Side-chain substitutions in a nanobody against a KTSC domain protein

The target is a KTSC domain-containing protein from Bacillales: MTIEVGTKYQISKEIKSIYNSADTLTVTRLNGATVQFTLGDGKGYGAMPKQHLEYLLKRTDLTEVTNKRMMLKSEQSEKDIV

The starting binder is a 122-residue nanobody: QWQLVESGGGLVQAGGSLRLSCTASGFTFRINLMGWYRQTAGNEREWVAFISWDGSPLYADSVKGRFTISRDNAKNTVYLQMNSLKPEDTAVYYCATIANVDKRGRRIEYYWGQGTPVTVSS

Residues are numbered sequentially along each chain, without an antibody numbering scheme. One side of the target site offers a strand through Tyr45 and Ala47, with hydrophobic Ile18, Tyr19, Phe37 and Leu39 nearby. Beyond Met48 and Pro49, a helix presents Gln51, His52, Tyr55, Lys58 and Arg59.

The starting binder pairs the backbone of its third binding loop, CDR3, with that strand. Its CDR1 loop meets target Ile18, and its framework rests against the helix. All structures and binding effects here are computed, and however plausible, none has been measured. Each mutant is built on and compared with the template, meaning the best design so far.

The first mutant changes Asn100 to Asp and Arg107 to Lys in CDR3, and predicted binding is reduced. In the template, Asn100 hydrogen-bonds to target Asn20 and Arg107 lies against target Tyr45. The mutant cannot be placed reliably on the target. Both substitutions look conservative, but Asp lacks the amide's hydrogen-bond donor and Lys lacks the flat guanidinium group, so either could matter.

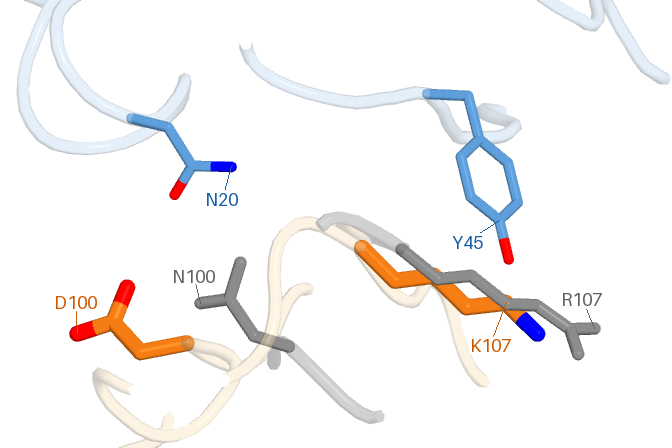
Arg107 to Lys and Asn100 to Asp near target Asn20 and Tyr45, with old side chains gray, new ones orange and target residues blue. Dashes in these pictures mark polar contacts in a single prediction; the text follows the consensus of the predictions, so the two can differ.

Combining Ser52 to His in CDR2 with Ile98 to Ser and Arg107 to Phe in CDR3 scores below the template. Binder Ser52 has no steady contact and Ile98 only grazes target Ile18. Losing Arg107 beside target Tyr45 is a suspect shared with the previous mutant, but without a dependable model the cause stays open.

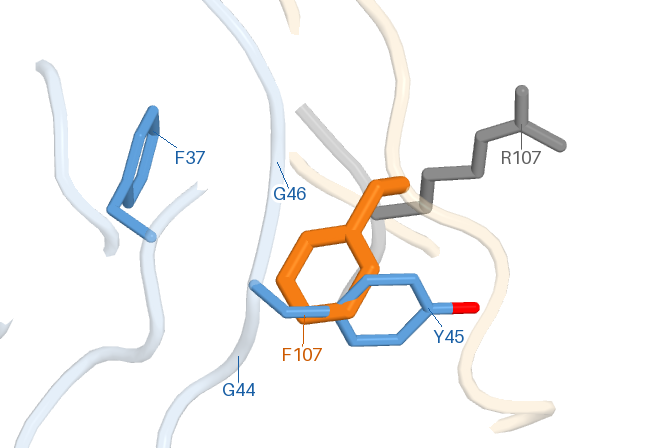
Arg107 to Phe, overlaid on the template's pose, near target Phe37 and Tyr45.

With Leu33 to Ala in CDR1, plus Gly105 to Leu and Ile108 to Phe in CDR3, predicted binding is greatly improved. Phe108 keeps the backbone hydrogen bonds to target Tyr45 and Ala47 and the contacts with Tyr19 and Phe37, while also packing against Leu39, Gly44 and Tyr45. The ring plausibly fills this hydrophobic patch more fully. Binder position 33 moves from target Ile18 to Tyr55, and position 105 trades a backbone hydrogen bond to target Asn20 for a light touch on Tyr45.

The whole binder shifts: its Ile31 meets target Ile18, its Phe50 meets target Gln51 and Tyr55, and its Trp112 leaves target Pro49. No substitution can take sole credit, and all three enter the new template.

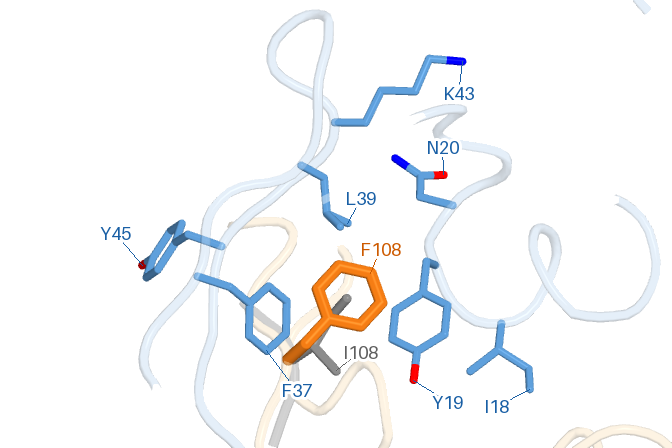
Ile108 to Phe among target Tyr19, Phe37, Leu39 and Tyr45.

Changing Ser56 to Arg in CDR2 and Tyr110 to Ile in CDR3 sends computed binding sharply down. The backbone hydrogen bond from Ser56 to target Tyr55 disappears, and Arg56 puts a positive charge near target Arg59. Ile110 touches target Ala47, Met48 and Pro49 but loses the tyrosine's packing and hydrogen bond with His52. Repulsion and lost bonding probably both contribute, and binder Asn32, Ala33 and Ser52 lose interactions too.

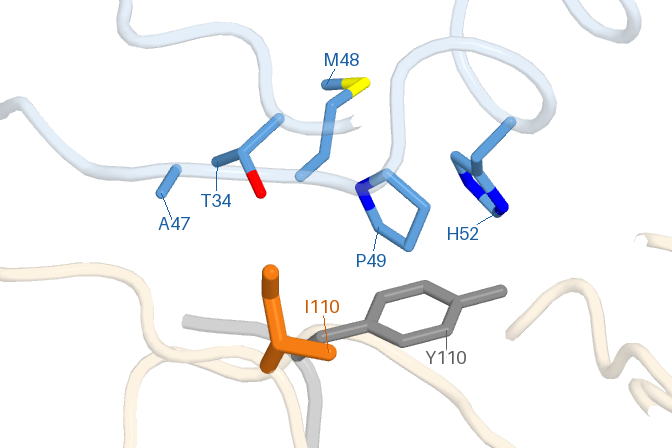
Tyr110 to Ile beside target Ala47, Met48, Pro49 and His52.

The CDR2 pair Phe50 to Val and Trp53 to His ranks much lower than the template. Phe50 normally covers target Gln51, His52 and Tyr55, while Trp53 leans on target Glu14. No trustworthy arrangement emerges for the mutant, although smaller side chains would be expected to cover less of this surface.

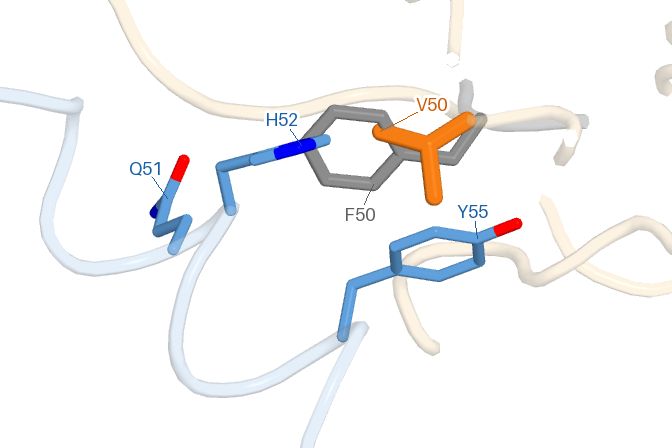
Phe50 to Val beside target Gln51, His52 and Tyr55.

Ile98 to Val together with Tyr110 to Leu is predicted to impair binding severely. In this template, Ile98 nestles against target Tyr19, Phe37 and Met48. Valine may be too short there, and leucine cannot supply the tyrosine's hydrogen bond to target His52. Both explanations are inferences, since the mutant's placement is uncertain.

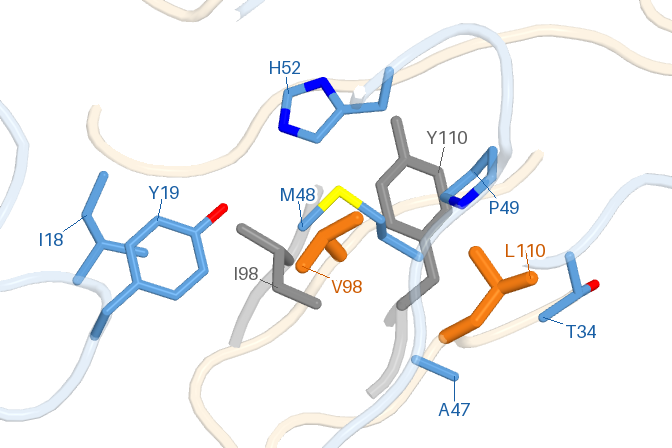
Ile98 to Val and Tyr110 to Leu near target Tyr19, Met48, Pro49 and His52.

When Asp54 to Trp accompanies Ser56 to Ile in CDR2, predicted binding is strongly reduced. Asp54 forms a salt bridge with target Arg59, which neutral tryptophan cannot replace. Branched isoleucine might also disturb the backbone hydrogen bond from binder position 56 to target Tyr55, but the new contacts cannot be established.

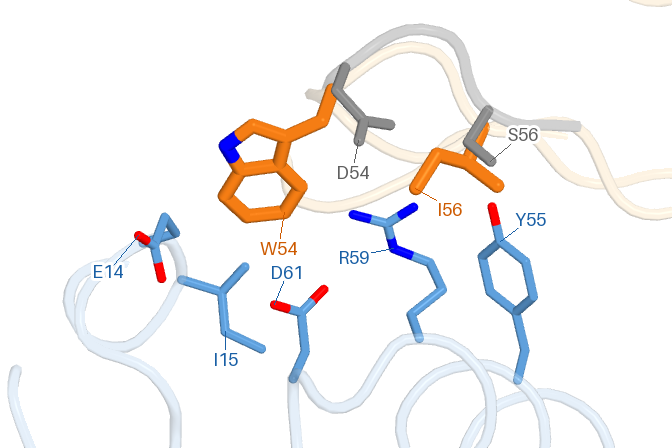
Asp54 to Trp and Ser56 to Ile, overlaid on the template's pose, near target Tyr55 and Arg59.

A CDR3 mutant carrying Leu105 to Thr, Phe108 to Leu and Tyr110 to Glu scores far below the template. It yields no reliable complex. Leu105 has little contact to lose, so suspicion falls on removing the rings that meet the target's hydrophobic patch and its Pro49 and His52.

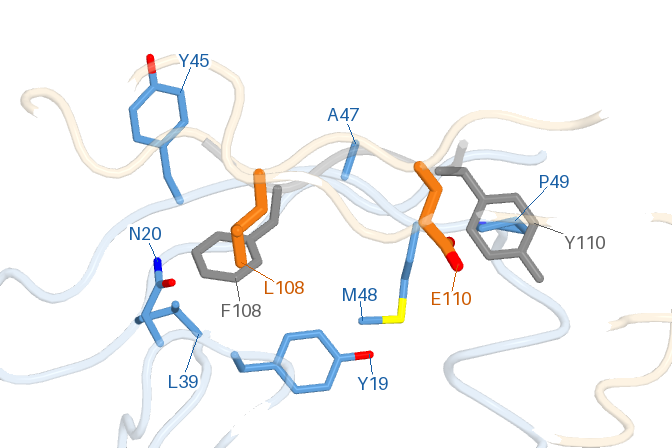
Phe108 to Leu and Tyr110 to Glu near target Tyr19, Leu39, Tyr45 and Pro49.

Computed binding goes down steeply with Ile51 to Glu, Ser56 to Gln and Tyr110 to Leu. In the template's CDR2, Ile51 only brushes target Tyr55, and Ser56 bonds to it through the backbone. The mutant's position is unresolved. Losing the Tyr110 bond to target His52 may contribute, as may putting a charge at a formerly hydrophobic position.

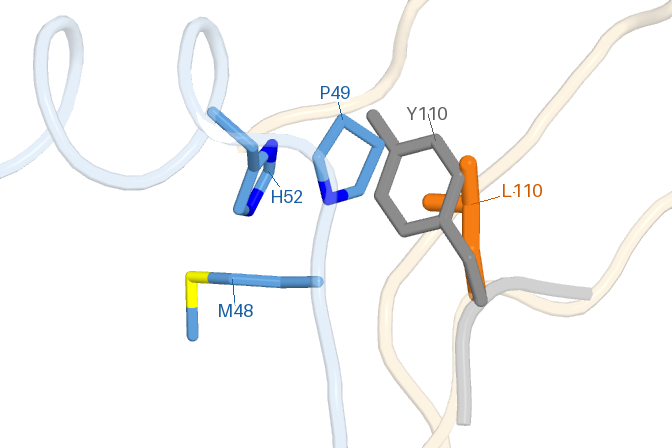
Tyr110 to Leu beside target Met48, Pro49 and His52.

Pairing Leu105 to Thr with Tyr110 to Leu ranks far lower than the template. Again the complex is uncertain. Because Leu105 merely skims target Tyr45, this pair points more directly to the fit of Tyr110 against target Pro49 and His52, though it does not isolate it.

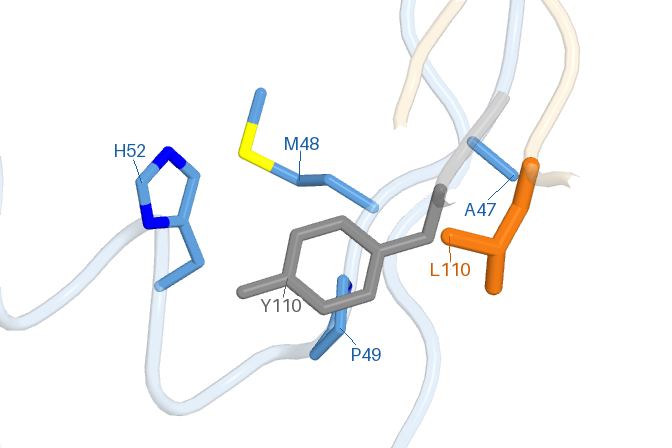
Tyr110 to Leu with target Ala47, Met48, Pro49 and His52.

Trp53 to Val, Ile98 to Ser and Tyr110 to Thr are jointly predicted to impair binding greatly. Each shrinks a side chain that touches the target, at Glu14, the Tyr19 patch and the Pro49 and His52 surface respectively. Lost packing is a reasonable explanation, with no dependable mutant structure to confirm it.

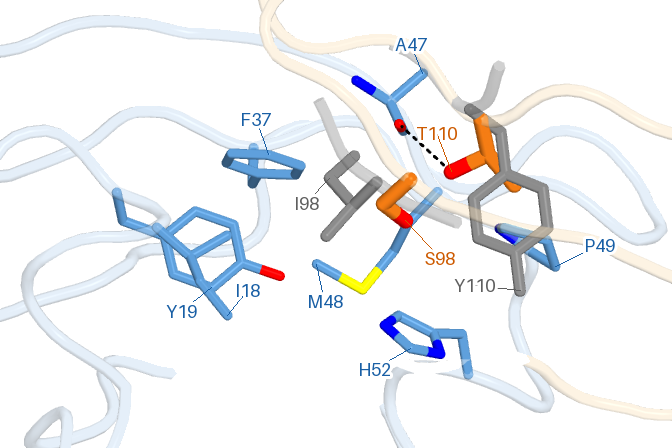
Tyr110 to Thr and Ile98 to Ser near target Tyr19, Phe37, Pro49 and His52.

With Ser52 to Tyr, Trp53 to His and Leu58 to Tyr in CDR2, predicted binding is much reduced. The template's Ser52 hydrogen-bonds to target Tyr55 and Arg59, its Trp53 meets target Glu14, and its Leu58 rests on target Tyr55 and Lys58. Added rings could crowd this close approach to the helix, although the mutant cannot be positioned with confidence.

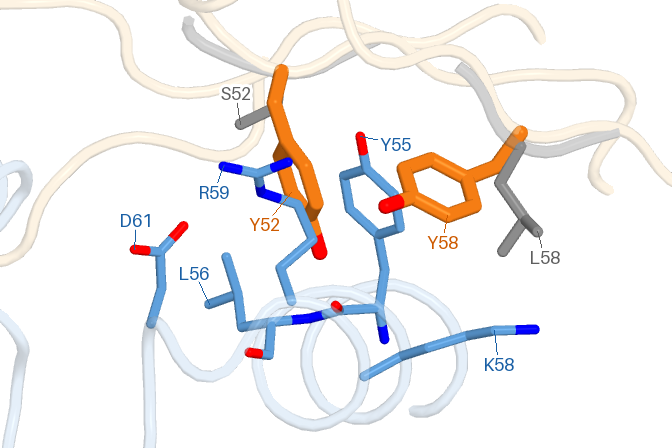
Ser52 to Tyr and Leu58 to Tyr, overlaid on the template's pose, near target Tyr55, Lys58 and Arg59.

The mutant with Trp53 to Tyr in CDR2 and Arg106 to Gly in CDR3 scores above the template. Tyr53 keeps the contact with target Glu14, adds Ile15 and hydrogen-bonds to Arg59, a role suited to a ring bearing a hydroxyl. Gly106 gives up packing against target Lys43 but retains the backbone bond to Tyr45, suggesting that the arginine side chain is dispensable. Binder Ile98 also loses touch with target Phe37. Their separate effects are unknown, and both substitutions are carried into the template.

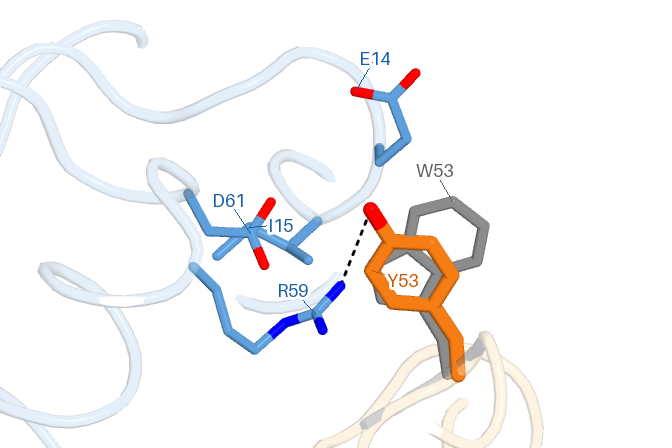
Trp53 to Tyr near target Glu14, Ile15, Arg59 and Asp61.

Ser52 to Trp with Tyr53 to Asn drives computed binding far down. Trp52 spreads over target Ile15, Tyr55, Leu56 and Arg59, while Asn53 hardly reaches target Glu14. Neither hydrogen-bonds to target Arg59 as before, and binder Asn32 leaves target Ile18. Broader contact at one position apparently cannot repay these losses.

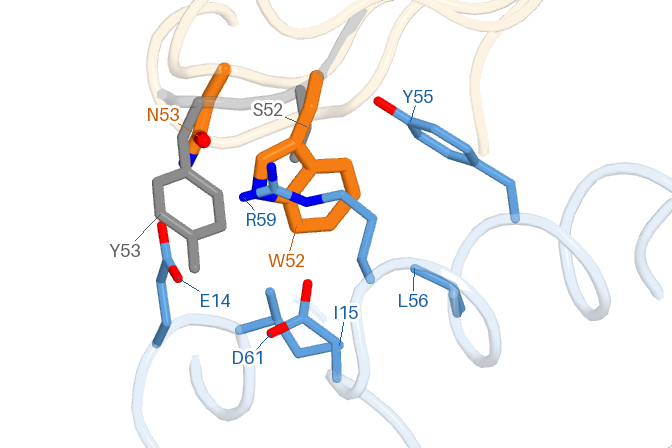
Ser52 to Trp and Tyr53 to Asn near target Glu14, Ile15, Tyr55 and Arg59.

Gly106 to Arg and Phe108 to Ile restore starting residues, and predicted binding is greatly reduced. Arg106 gains contacts with target Gly42 and Lys43, and binder Ile98 and Asn100 pick up target Ile18 and Asn20. However, Ile108 keeps its backbone bonds without packing against target Leu39 or Tyr45, and binder Ala33 loses target Tyr55. Since the previous template accommodates Arg106, the missing ring is the likelier main cause.

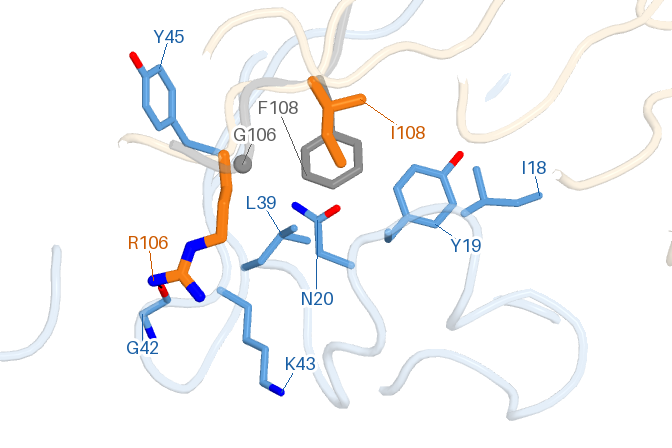
Phe108 to Ile and Gly106 to Arg near target Tyr19, Leu39, Lys43 and Tyr45.

The combination of Leu58 to His, Phe108 to Ile and Tyr110 to Glu ranks much lower than the template. Ile108 retains only a backbone bond to target Tyr45, while His58 and Glu110 make glancing contacts. The binder shifts, gaining helix contacts through framework Glu44 and Trp47 as its Ile31, Ala33 and Phe50 lose contacts. The replaced side chains probably help hold its orientation.

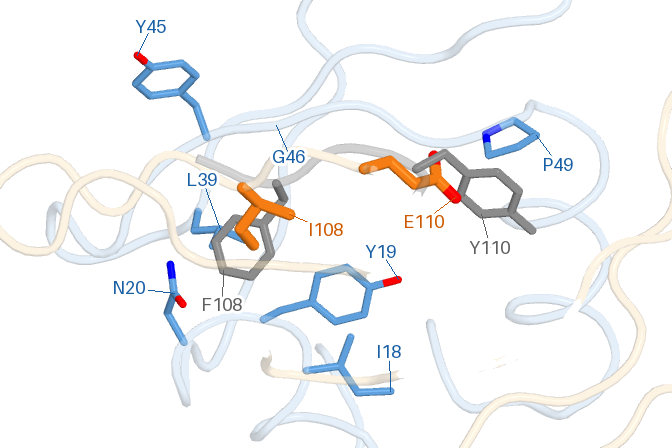
Phe108 to Ile and Tyr110 to Glu near target Tyr19, Leu39, Tyr45 and Pro49.

After Ser52 to Gly, Ser56 to Gly and Leu105 to Gly, predicted binding is essentially unchanged. Gly52 and Gly56 preserve their backbone hydrogen bonds to target Tyr55, and position 105 remains peripheral. Binder positions 52 and 53 both lose their hydrogen bonds to target Arg59, so those bonds seem less important than a close backbone fit. The template stays as it is.

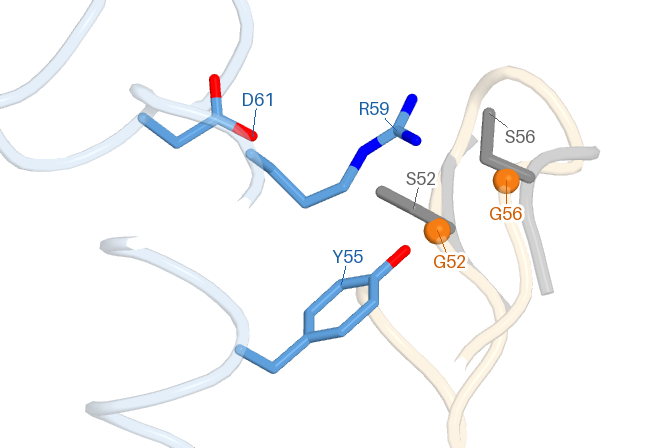
Ser52 to Gly and Ser56 to Gly near target Tyr55, Arg59 and Asp61.

Ala33 to Gln, Ser52 to Trp and Gly106 to Gln together score far below the template. Gln106 keeps the backbone bond to target Tyr45, but Gln33 exchanges packing against target Tyr55 for scattered light contacts. Trp52 lies against the helix, yet binder positions 52 and 56 both lose their backbone bonds to target Tyr55. The added bulk plausibly prevents CDR2 from seating closely.

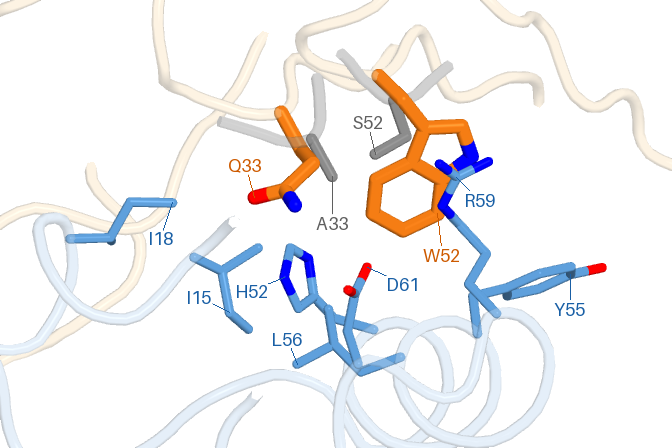
Ser52 to Trp and Ala33 to Gln near target Ile18, His52, Tyr55 and Arg59.

The best design in the series carries Leu33 to Ala, Trp53 to Tyr, Gly105 to Leu, Arg106 to Gly and Ile108 to Phe. It ranks far higher than the start, and its interface is modelled with confidence.

Its sequence is: QWQLVESGGGLVQAGGSLRLSCTASGFTFRINAMGWYRQTAGNEREWVAFISYDGSPLYADSVKGRFTISRDNAKNTVYLQMNSLKPEDTAVYYCATIANVDKRLGRFEYYWGQGTPVTVSS

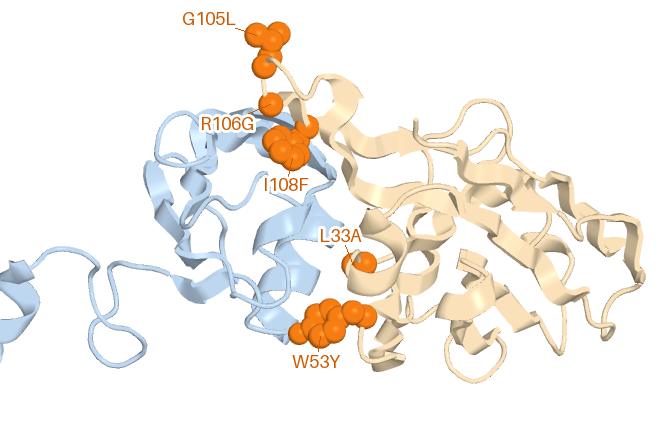
The whole final complex, with the target pale blue, the binder pale orange and side chains that differ from the start as orange spheres.

Against this target, the predictions favor a CDR3 that pairs its backbone with target Tyr45 and Ala47 and carries well-placed aromatic rings. Binder Phe108 covers the patch at target Tyr19, Phe37 and Leu39, supported by Ile98, while binder Tyr110 meets target Pro49 and hydrogen-bonds to His52. Every mutant replacing either ring ranks far lower, though always with other substitutions present. Glycine suffices at binder position 106, position 105 seems permissive, and Arg107 appears worth keeping against target Tyr45.

Along the helix, the predictions favor small residues at binder positions 33, 52 and 56, which seem to allow a close approach to target Tyr55. Around them, binder Phe50 and Leu58 supply hydrophobic packing, Tyr53 reaches target Glu14 and Ile15, and Asp54 offers a negative charge to target Arg59. The computed rankings argue against bulk at the small positions, positive charge beside target Arg59, and trading the interface rings for smaller aliphatic or polar side chains.